Designing a Minibinder Against a Nucleoside 2-Deoxyribosyltransferase, One Substitution at a Time

The target is nucleoside 2-deoxyribosyltransferase from Pseudomonas.

Target sequence: MIMVVGGIYRERCMRPAWDDIYGSAGRAATAIARFGGRAELHACVDSDTQVVVEARAAAEGFAFNLTTSQAGVTFEYIHGLATPDIRCDNHASSQLQVSSEKVLRFGMIKGTAVVHAEYAVFDPQNAEGPESFNANGSTAKHLALVLNRHEANLLLPDSNGLLPEEIAAALAKLERAEVVVCWR

Starting minibinder: VDSFDDLEDDEIFVENTDDELPLPKAGVISEEELMEKGFGESAEELEEFLDDPAVGKALRVFFKFFKNN

Here is the predicted structure of the unmutated complex.
Amino acid sequence: MIMVVGGIYRERCMRPAWDDIYGSAGRAATAIARFGGRAELHACVDSDTQVVVEARAAAEGFAFNLTTSQAGVTFEYIHGLATPDIRCDNHASSQLQVSSEKVLRFGMIKGTAVVHAEYAVFDPQNAEGPESFNANGSTAKHLALVLNRHEANLLLPDSNGLLPEEIAAALAKLERAEVVVCWR
Amino acid sequence: VDSFDDLEDDEIFVENTDDELPLPKAGVISEEELMEKGFGESAEELEEFLDDPAVGKALRVFFKFFKNN
Repeated sequence: MIMVVGGIYRERCMRPAWDDIYGSAGRAATAIARFGGRAELHACVDSDTQVVVEARAAAEGFAFNLTTSQAGVTFEYIHGLATPDIRCDNHASSQLQVSSEKVLRFGMIKGTAVVHAEYAVFDPQNAEGPESFNANGSTAKHLALVLNRHEANLLLPDSNGLLPEEIAAALAKLERAEVVVCWR
Repeated sequence: VDSFDDLEDDEIFVENTDDELPLPKAGVISEEELMEKGFGESAEELEEFLDDPAVGKALRVFFKFFKNN
């Protein structure tokens, strides 16, 4: 069983017109299920989104453990090539707690997930900036970190001018990660 | 590689201190090389997720990291 943790968001586009439920953790849970794996999605959702996620979980064959929140995050695009406008209420942050042998963790907008794992993969993607894995008390015996250069620079304030190998090595040491994957 | 700007769009830098993983200790690989072969499912079902910039790289690392453990 793989625990998949992250944000679930609404995504809306004007041209072409569409409206969908979006989130990296939900997409990852779907992918694991389609590979024949067992995934359990952990997320904070509002009541309307909860119904959609439960239906998708049943259709795709993944498990879920959803925490209901009163506020959602919506990505709004004028068109498919636009930078989205991110709408969220300024309510209290959501916090999830997940303990499992194997955890796939994504960064969360207006929230965080405290993870205790033997094996963790962390992608700190977050429009509000990346969170360090252990900043909220998370622990993993074996950690893999997955991020782009911009996120790496935000986690390493003095990284300007460093070579890719210097950035990756510094992140591995700082985050106590066995694996660091970094792209431009 | 003198800079991240020298990487192609499908290239990533990997740092790996786990001798059990089939990844270089440090260096540039392609996204295809990151993906572990041996899935029983169709690659067509996977392209939607593996090519998604939001989840694709995390999934590739997940399948390498967790499959060997």

Every structure and every binding effect described here is computed, not measured, and any of them could be wrong.

Explain what aspartate 2 to serine, glutamate 15 to lysine and phenylalanine 63 to tyrosine do together to the binding of the starting binder.

Prediction: They leave binding about unchanged, so the starting design remains the parent. Binder residue 15 sits on an edge strand. Lys15 keeps Glu15's contacts with the target's Ala168 and Ala169 and its backbone pairing with Val180, and also reaches Ala172. In the last helix, Tyr63 touches the target's Phe35 more lightly than Phe63 did. Ser2, in the N-terminal loop, grazes the same spot as Asp2.

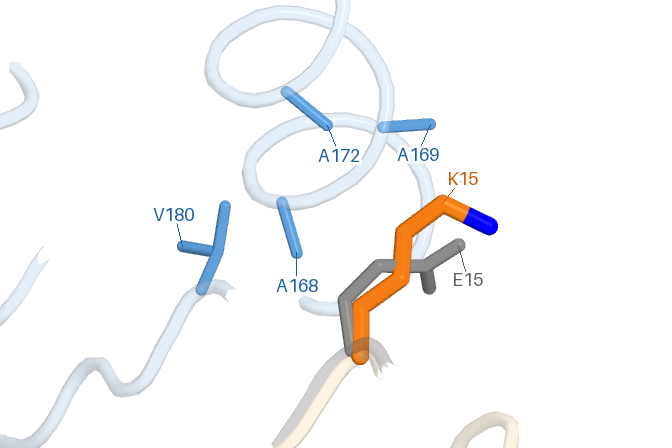
Glutamate 15 to lysine, with the old side chain in gray, the new one in orange and the target's Ala168, Ala169, Ala172 and Val180 in blue. Only one of the repeated predictions is pictured each time, with dashes for its possible hydrogen bonds; the text goes by what most predictions agree on, which may be fewer bonds.

Real talk: are glutamate 15 to glycine, phenylalanine 49 to lysine and phenylalanine 63 to histidine bad news for binding?

Prediction: Yes, binding suffers badly, and the parent stays. No trustworthy placement emerges, so there are no new contacts to read. In the parent, Phe49 lies in the middle helix against the target's Arg27, Thr30, Ala31 and Arg34. A likely factor is that Lys49 brings positive charge towards two arginines, but the three substitutions can't be separated.

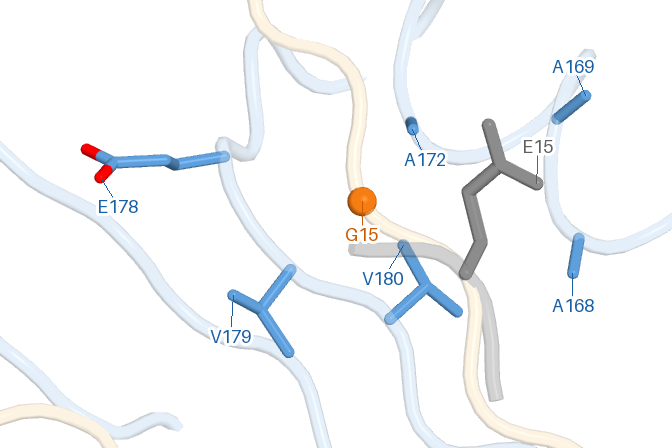
Glutamate 15 to glycine, near the target's Ala168, Ala169, Ala172, Glu178, Val179 and Val180.

Are aspartate 19 to proline and phenylalanine 65 to leucine deleterious to binding of the target?

Prediction: No, they are advantageous together, and this candidate becomes the new parent. Position 19 is in a loop that doesn't steadily meet the target before or after. In the last helix, Phe65 rests on a patch including the target's Tyr119, Val121 and Val179, while the smaller Leu65 only brushes Val121 and Ala144. Its own contacts therefore don't explain the gain. Elsewhere, the binder's Leu23 now meets Val179 and its Glu48 forms a salt bridge with Arg27.

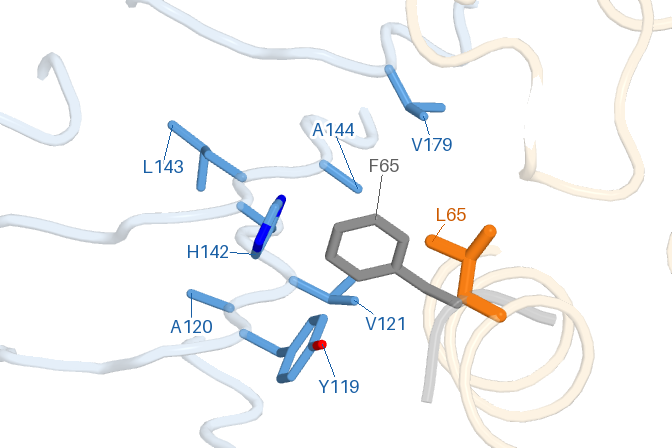
Phenylalanine 65 to leucine, near the target's Tyr119, Ala120, Val121, His142, Leu143, Ala144 and Val179.

Explain what leucine 23 to isoleucine, lysine 57 to glutamine and leucine 65 to glycine do to the binding of the new parent.

Prediction: They impair it severely, and the parent is kept. The model finds no reliable placement. Before the change, the binder's loop residue Leu23 meets the target's Val179, and Lys57, in the last helix, lies against Trp183. Glycine has no side chain and tends to loosen helices, which may contribute, though nothing here isolates it.

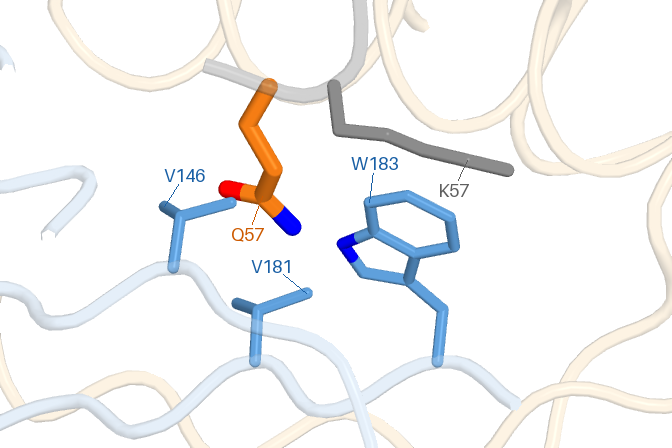
Lysine 57 to glutamine, laid onto the earlier design's pose, near the target's Val146, Val181 and Trp183.

Real talk: are leucine 7 to tyrosine and valine 14 to isoleucine bad news for binding?

Prediction: Yes, binding drops heavily, and the parent stands. Leu7, in the N-terminal loop, sits against the target's Arg184; Tyr7 has no steady contact. Ile14, on the edge strand, actually gains a firmer hold on Val181. Nearby, the binder's Phe4 lets go of Arg149, Pro164 and Ile167. Perhaps the bulkier tyrosine disturbs this loop, but the pair was tried together.

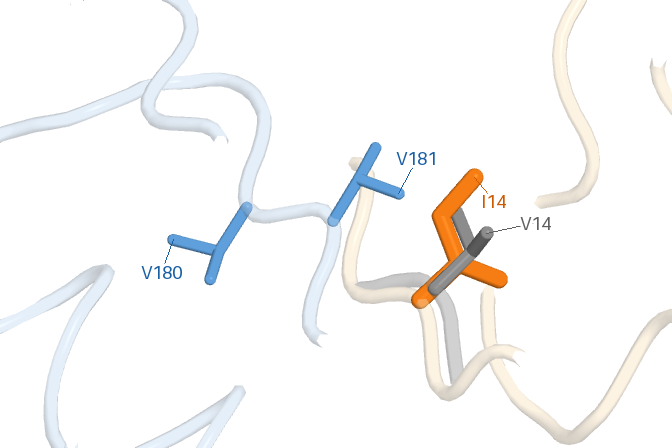
Valine 14 to isoleucine, near the target's Val180 and Val181.

Are phenylalanine 4 to asparagine and glutamate 15 to glutamine deleterious to binding of the target?

Prediction: Yes, deleterious, and the parent doesn't change. Phe4, in the N-terminal loop, rests on the target's Arg149, Pro164, Ile167 and Cys182. Asn4 holds none of them steadily, plausibly because it is smaller and polar. Gln15 keeps Ala168 and the backbone pairing with Val180 but loses Ala169. The salt bridge to Arg149 passes from the binder's Asp5 to its Asp6.

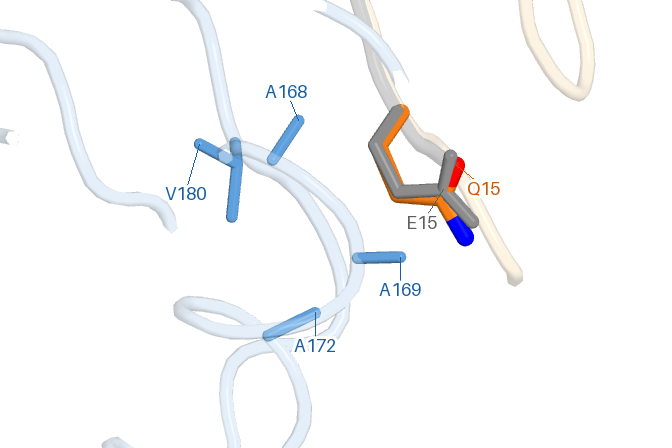
Glutamate 15 to glutamine, near the target's Ala168, Ala169, Ala172 and Val180.

Explain what glutamate 48 to glutamine and phenylalanine 62 to tyrosine do to the binding of the parent.

Prediction: They impair it strongly, and the parent is retained. No dependable pose results. In the parent, Glu48 in the middle helix forms a salt bridge with the target's Arg27, and Phe62 in the last helix nestles against Ile2, Leu104 and Val121. Glutamine lacks the charge for that bridge, and tyrosine brings a polar hydroxyl to a greasy patch. Either could matter.

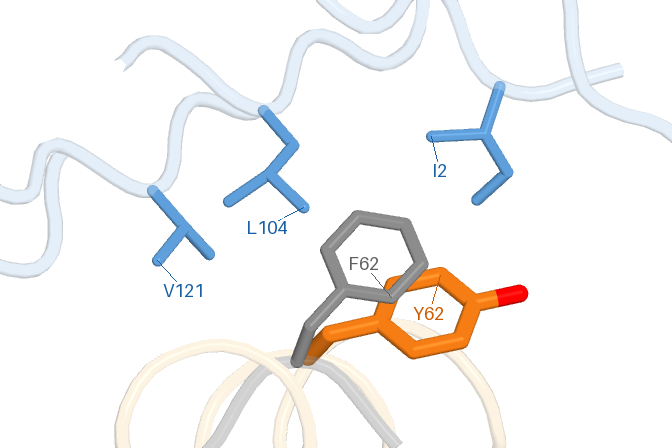
Phenylalanine 62 to tyrosine, near the target's Ile2, Leu104 and Val121.

Real talk: are lysine 57 to arginine and phenylalanine 62 to glutamate bad news for binding?

Prediction: Yes, binding falls sharply, and the parent holds its place. Again, no pose can be trusted. Lys57 sits against the target's Trp183, and arginine keeps the positive charge there. Glu62 would put a negative charge where Phe62 meets Ile2, Leu104 and Val121, which makes it the likelier problem, though this candidate alone can't prove it.

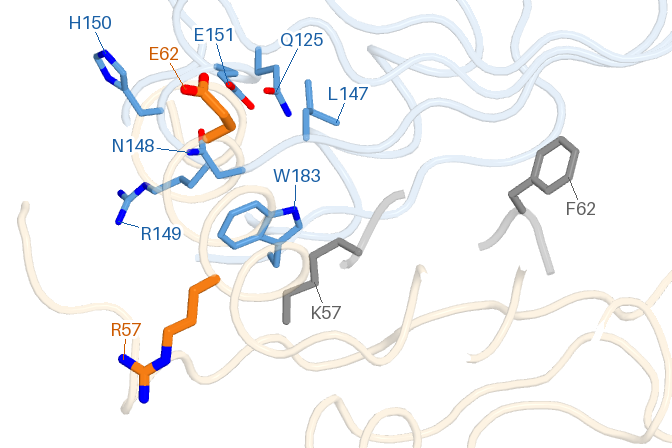
Lysine 57 to arginine and phenylalanine 62 to glutamate, laid onto the earlier design's pose, near the target's Gln125, Leu147, Asn148, Arg149, His150, Glu151 and Trp183.

Are valine 1 to methionine, glutamate 15 to leucine and lysine 57 to arginine deleterious to binding of the target?

Prediction: No, they are advantageous as a set, and all three carry forward in a new parent. The contacts hardly change: Met1 still meets the target's Pro164, Leu15 still covers Ala168 and Ala169 while pairing with Val180, and Arg57 still lies on Trp183. A greasy leucine probably suits those alanines better than a charged glutamate, but the gain belongs to the trio.

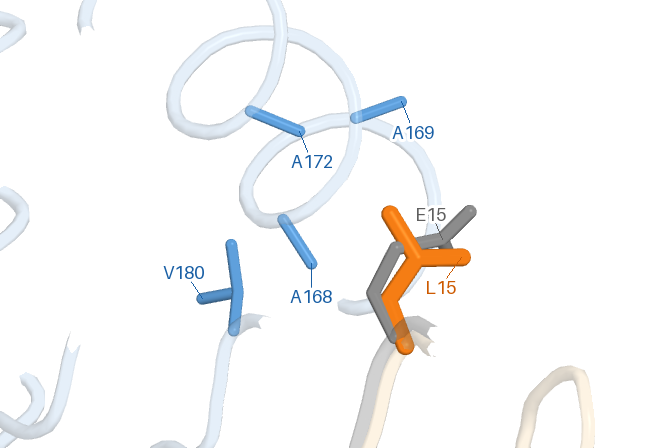
Glutamate 15 to leucine, near the target's Ala168, Ala169, Ala172 and Val180.

Explain what leucine 46 to phenylalanine and phenylalanine 49 to tyrosine do to the binding of this parent.

Prediction: They leave it about unchanged, and the parent stays. Both positions are in the middle helix. Phe46 rests on the target's Phe35, just as Leu46 did. Tyr49 gives up Arg27 and Thr30, keeps Ala31 and Arg34, and adds Phe35 and a hydrogen bond to Arg34. The new polar contact may offset the lost ones.

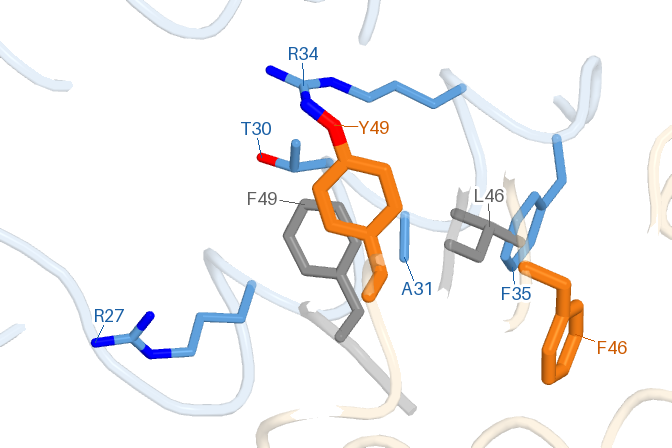
Leucine 46 to phenylalanine and phenylalanine 49 to tyrosine, near the target's Arg27, Thr30, Ala31, Arg34 and Phe35.

Real talk: are leucine 15 to lysine and phenylalanine 49 to tyrosine bad news for binding?

Prediction: Yes, binding suffers greatly, and the parent is unchanged. Yet Tyr49 matches Phe49's contacts, and Lys15 keeps leucine's while adding the target's Ala172. The binder's Asn16 and Leu23 do lose Val179. Trading a greasy side chain for a charged one beside alanines may cost something, but the contacts don't account for so large a drop.

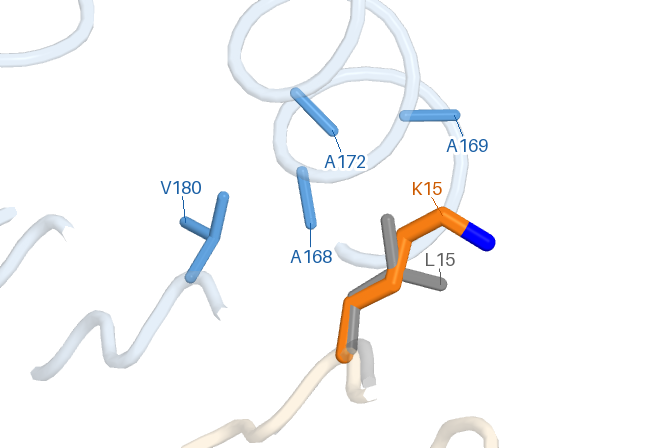
Leucine 15 to lysine, near the target's Ala168, Ala169, Ala172 and Val180.

Are phenylalanine 49 to tyrosine and leucine 50 to valine deleterious to binding of the target?

Prediction: No, they are neutral, and the parent remains. Tyr49 now leans on the target's Arg34 and Phe35. Leu50, next along the middle helix, has no steady contact, and Val50 merely skims Ala31. The salt bridge to Arg27 moves from the binder's Asp52 to Asp51, while Ala54 loses its backbone hydrogen bonds to Ser24 and Gln125. Gains and losses may roughly cancel.

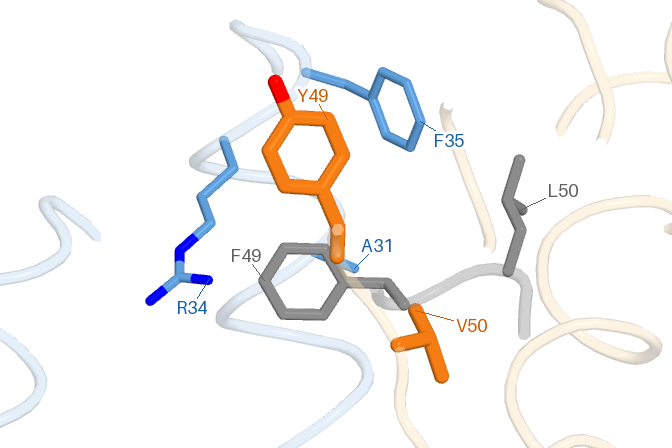
Phenylalanine 49 to tyrosine and leucine 50 to valine, with the old binder laid onto the new pose, near the target's Ala31, Arg34 and Phe35.

Explain what phenylalanine 13 to methionine, phenylalanine 49 to tyrosine and leucine 59 to proline do to the binding of the parent.

Prediction: They impair it severely, and the parent is kept. The binder shifts on the target. Met13, on the edge strand, keeps Pro164, Ala168 and the backbone pairing with Cys182, but Tyr49 loses steady contact and Pro59 no longer meets Ala28 and Ala31. Proline commonly disrupts helices, and position 59 is in one, so it is a reasonable suspect.

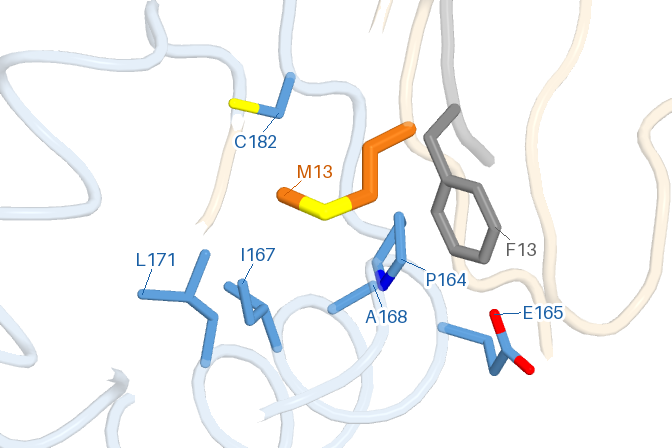
Phenylalanine 13 to methionine, near the target's Pro164, Glu165, Ile167, Ala168, Leu171 and Cys182.

Real talk: are leucine 15 to valine, phenylalanine 62 to histidine and phenylalanine 63 to glutamate bad news for binding?

Prediction: Yes, binding falls a long way, and the parent stays put. Val15 keeps the target's Ala168 but not Ala169. His62 holds Ile2 and Val121 but drops Leu104. Glu63 loses both Ile32 and Phe35. Polar and charged side chains probably fit these greasy surfaces poorly, though the three shares of the loss are unknown.

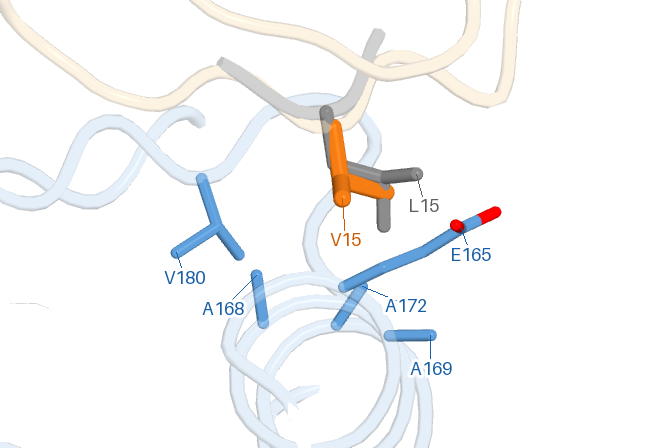
Leucine 15 to valine, near the target's Glu165, Ala168, Ala169, Ala172 and Val180.

Are leucine 7 to tyrosine, glutamate 48 to arginine and phenylalanine 66 to leucine deleterious to binding of the target?

Prediction: Yes, strongly so, and the parent survives. Tyr7 keeps the target's Arg184 and adds Pro164, but the backbone hydrogen bond to Arg184 goes. Glu48 had lightly touched Arg27 and Arg34; Arg48 meets neither steadily, as like charges would suggest. In the last helix, Leu66 swaps Tyr119 and Val121 for Ile2 and Lys102.

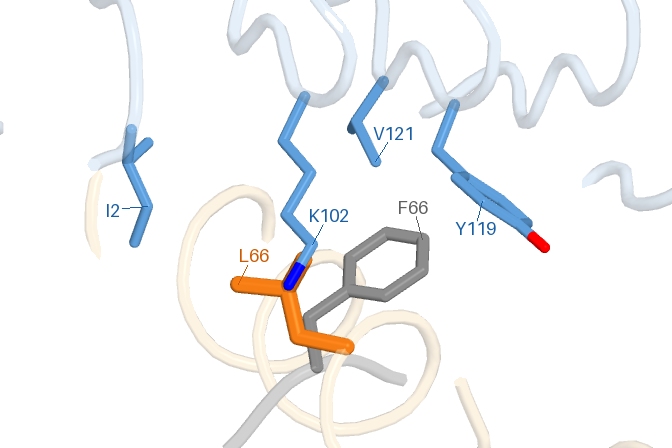
Phenylalanine 66 to leucine, near the target's Ile2, Lys102, Tyr119 and Val121.

Explain what phenylalanine 13 to glutamine and glutamate 48 to histidine do to the binding of the parent.

Prediction: They impair it heavily, and the parent is retained. Gln13 keeps the target's Pro164 and Glu165, the strand pairing with Cys182, and gains a side-chain hydrogen bond to Glu165's backbone, but loses Ala168. His48 no longer touches Arg27 or Arg34. The added hydrogen bond evidently doesn't make up for the rest, perhaps because glutamine is a poorer greasy partner than phenylalanine.

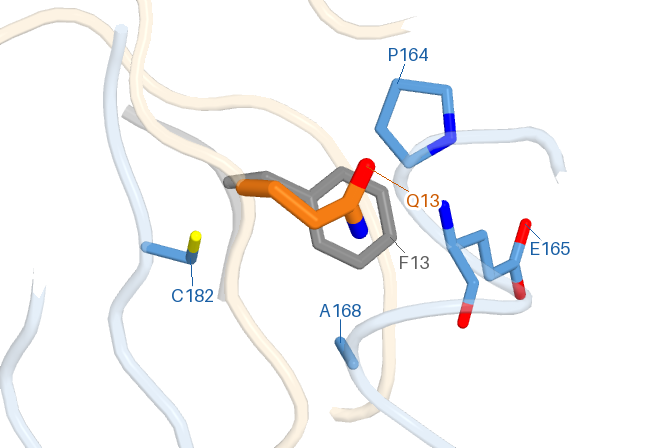
Phenylalanine 13 to glutamine, near the target's Pro164, Glu165, Ala168 and Cys182.

Real talk: are aspartate 18 to asparagine and phenylalanine 63 to tyrosine bad news for binding?

Prediction: No, it's neutral news, and the parent is unchanged. Asp18, in a loop, sits uncomfortably near the target's Glu178, another negative charge. Asn18 removes that clash of charges and hydrogen-bonds to Glu178, while Tyr63 keeps Ile32 and Phe35. The binder's Leu23 loses Val179, which may offset some of the benefit.

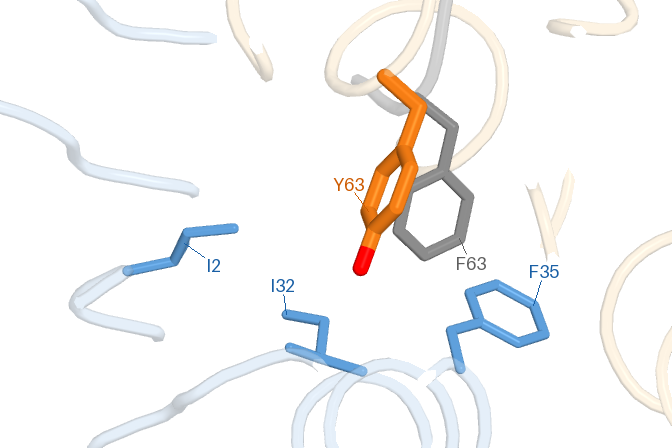
Phenylalanine 63 to tyrosine, near the target's Ile2, Ile32 and Phe35.

The best design overall is therefore the parent that came from methionine 1, leucine 15 and arginine 57, which also carries proline 19 and leucine 65. It is predicted to bind far better than the starting design.

Final design: MDSFDDLEDDEIFVLNTDPELPLPKAGVISEEELMEKGFGESAEELEEFLDDPAVGRALRVFFKLFKNN

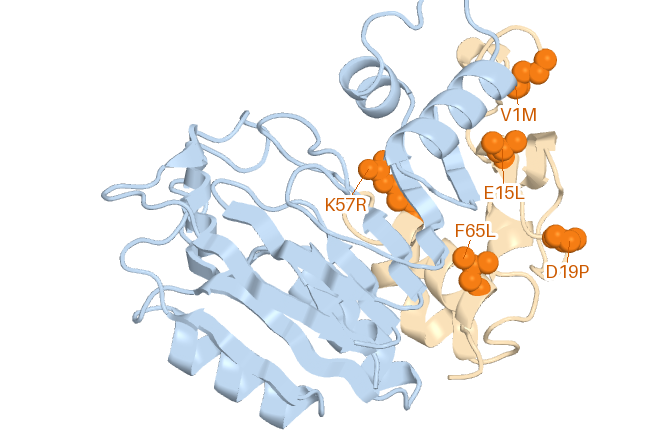
The whole final complex, with the target in pale blue, the binder in pale orange and the side chains that differ from the start as orange spheres.

What does this target want from a binder? The predictions favor greasy side chains over most of the interface. Phe4 and Phe13 cover the area around Pro164, and Phe62 fills the patch formed by Ile2, Leu104 and Val121. Every replacement tried at these three positions came with a predicted loss, always in company with other substitutions. Position 15, facing Ala168 and Ala169, seems to favor leucine, although its gain was shared. Leu7 is best left alone, since both candidates with tyrosine there fared far worse.

Some aromatic positions look more flexible. Tyrosine at 63 was neutral both times, while histidine and glutamate appeared only in poor candidates. Tyrosine at 49 was neutral in two candidates and present in two bad ones, so it depends on its partners or is masked by them. At 65, leucine came with a gain and glycine with a large loss.

Charge matters at the edges. Asp5 and Asp9 pair with the target's Arg149 and Arg184, Asp52 pairs with Arg27, and a glutamate at 48 looks wiser than glutamine, arginine or histidine. A positive side chain at 57 suits Trp183. The predictions advise against charge in the greasy patches, positive side chains near Arg27 and Arg34, and proline or glycine within the last helix.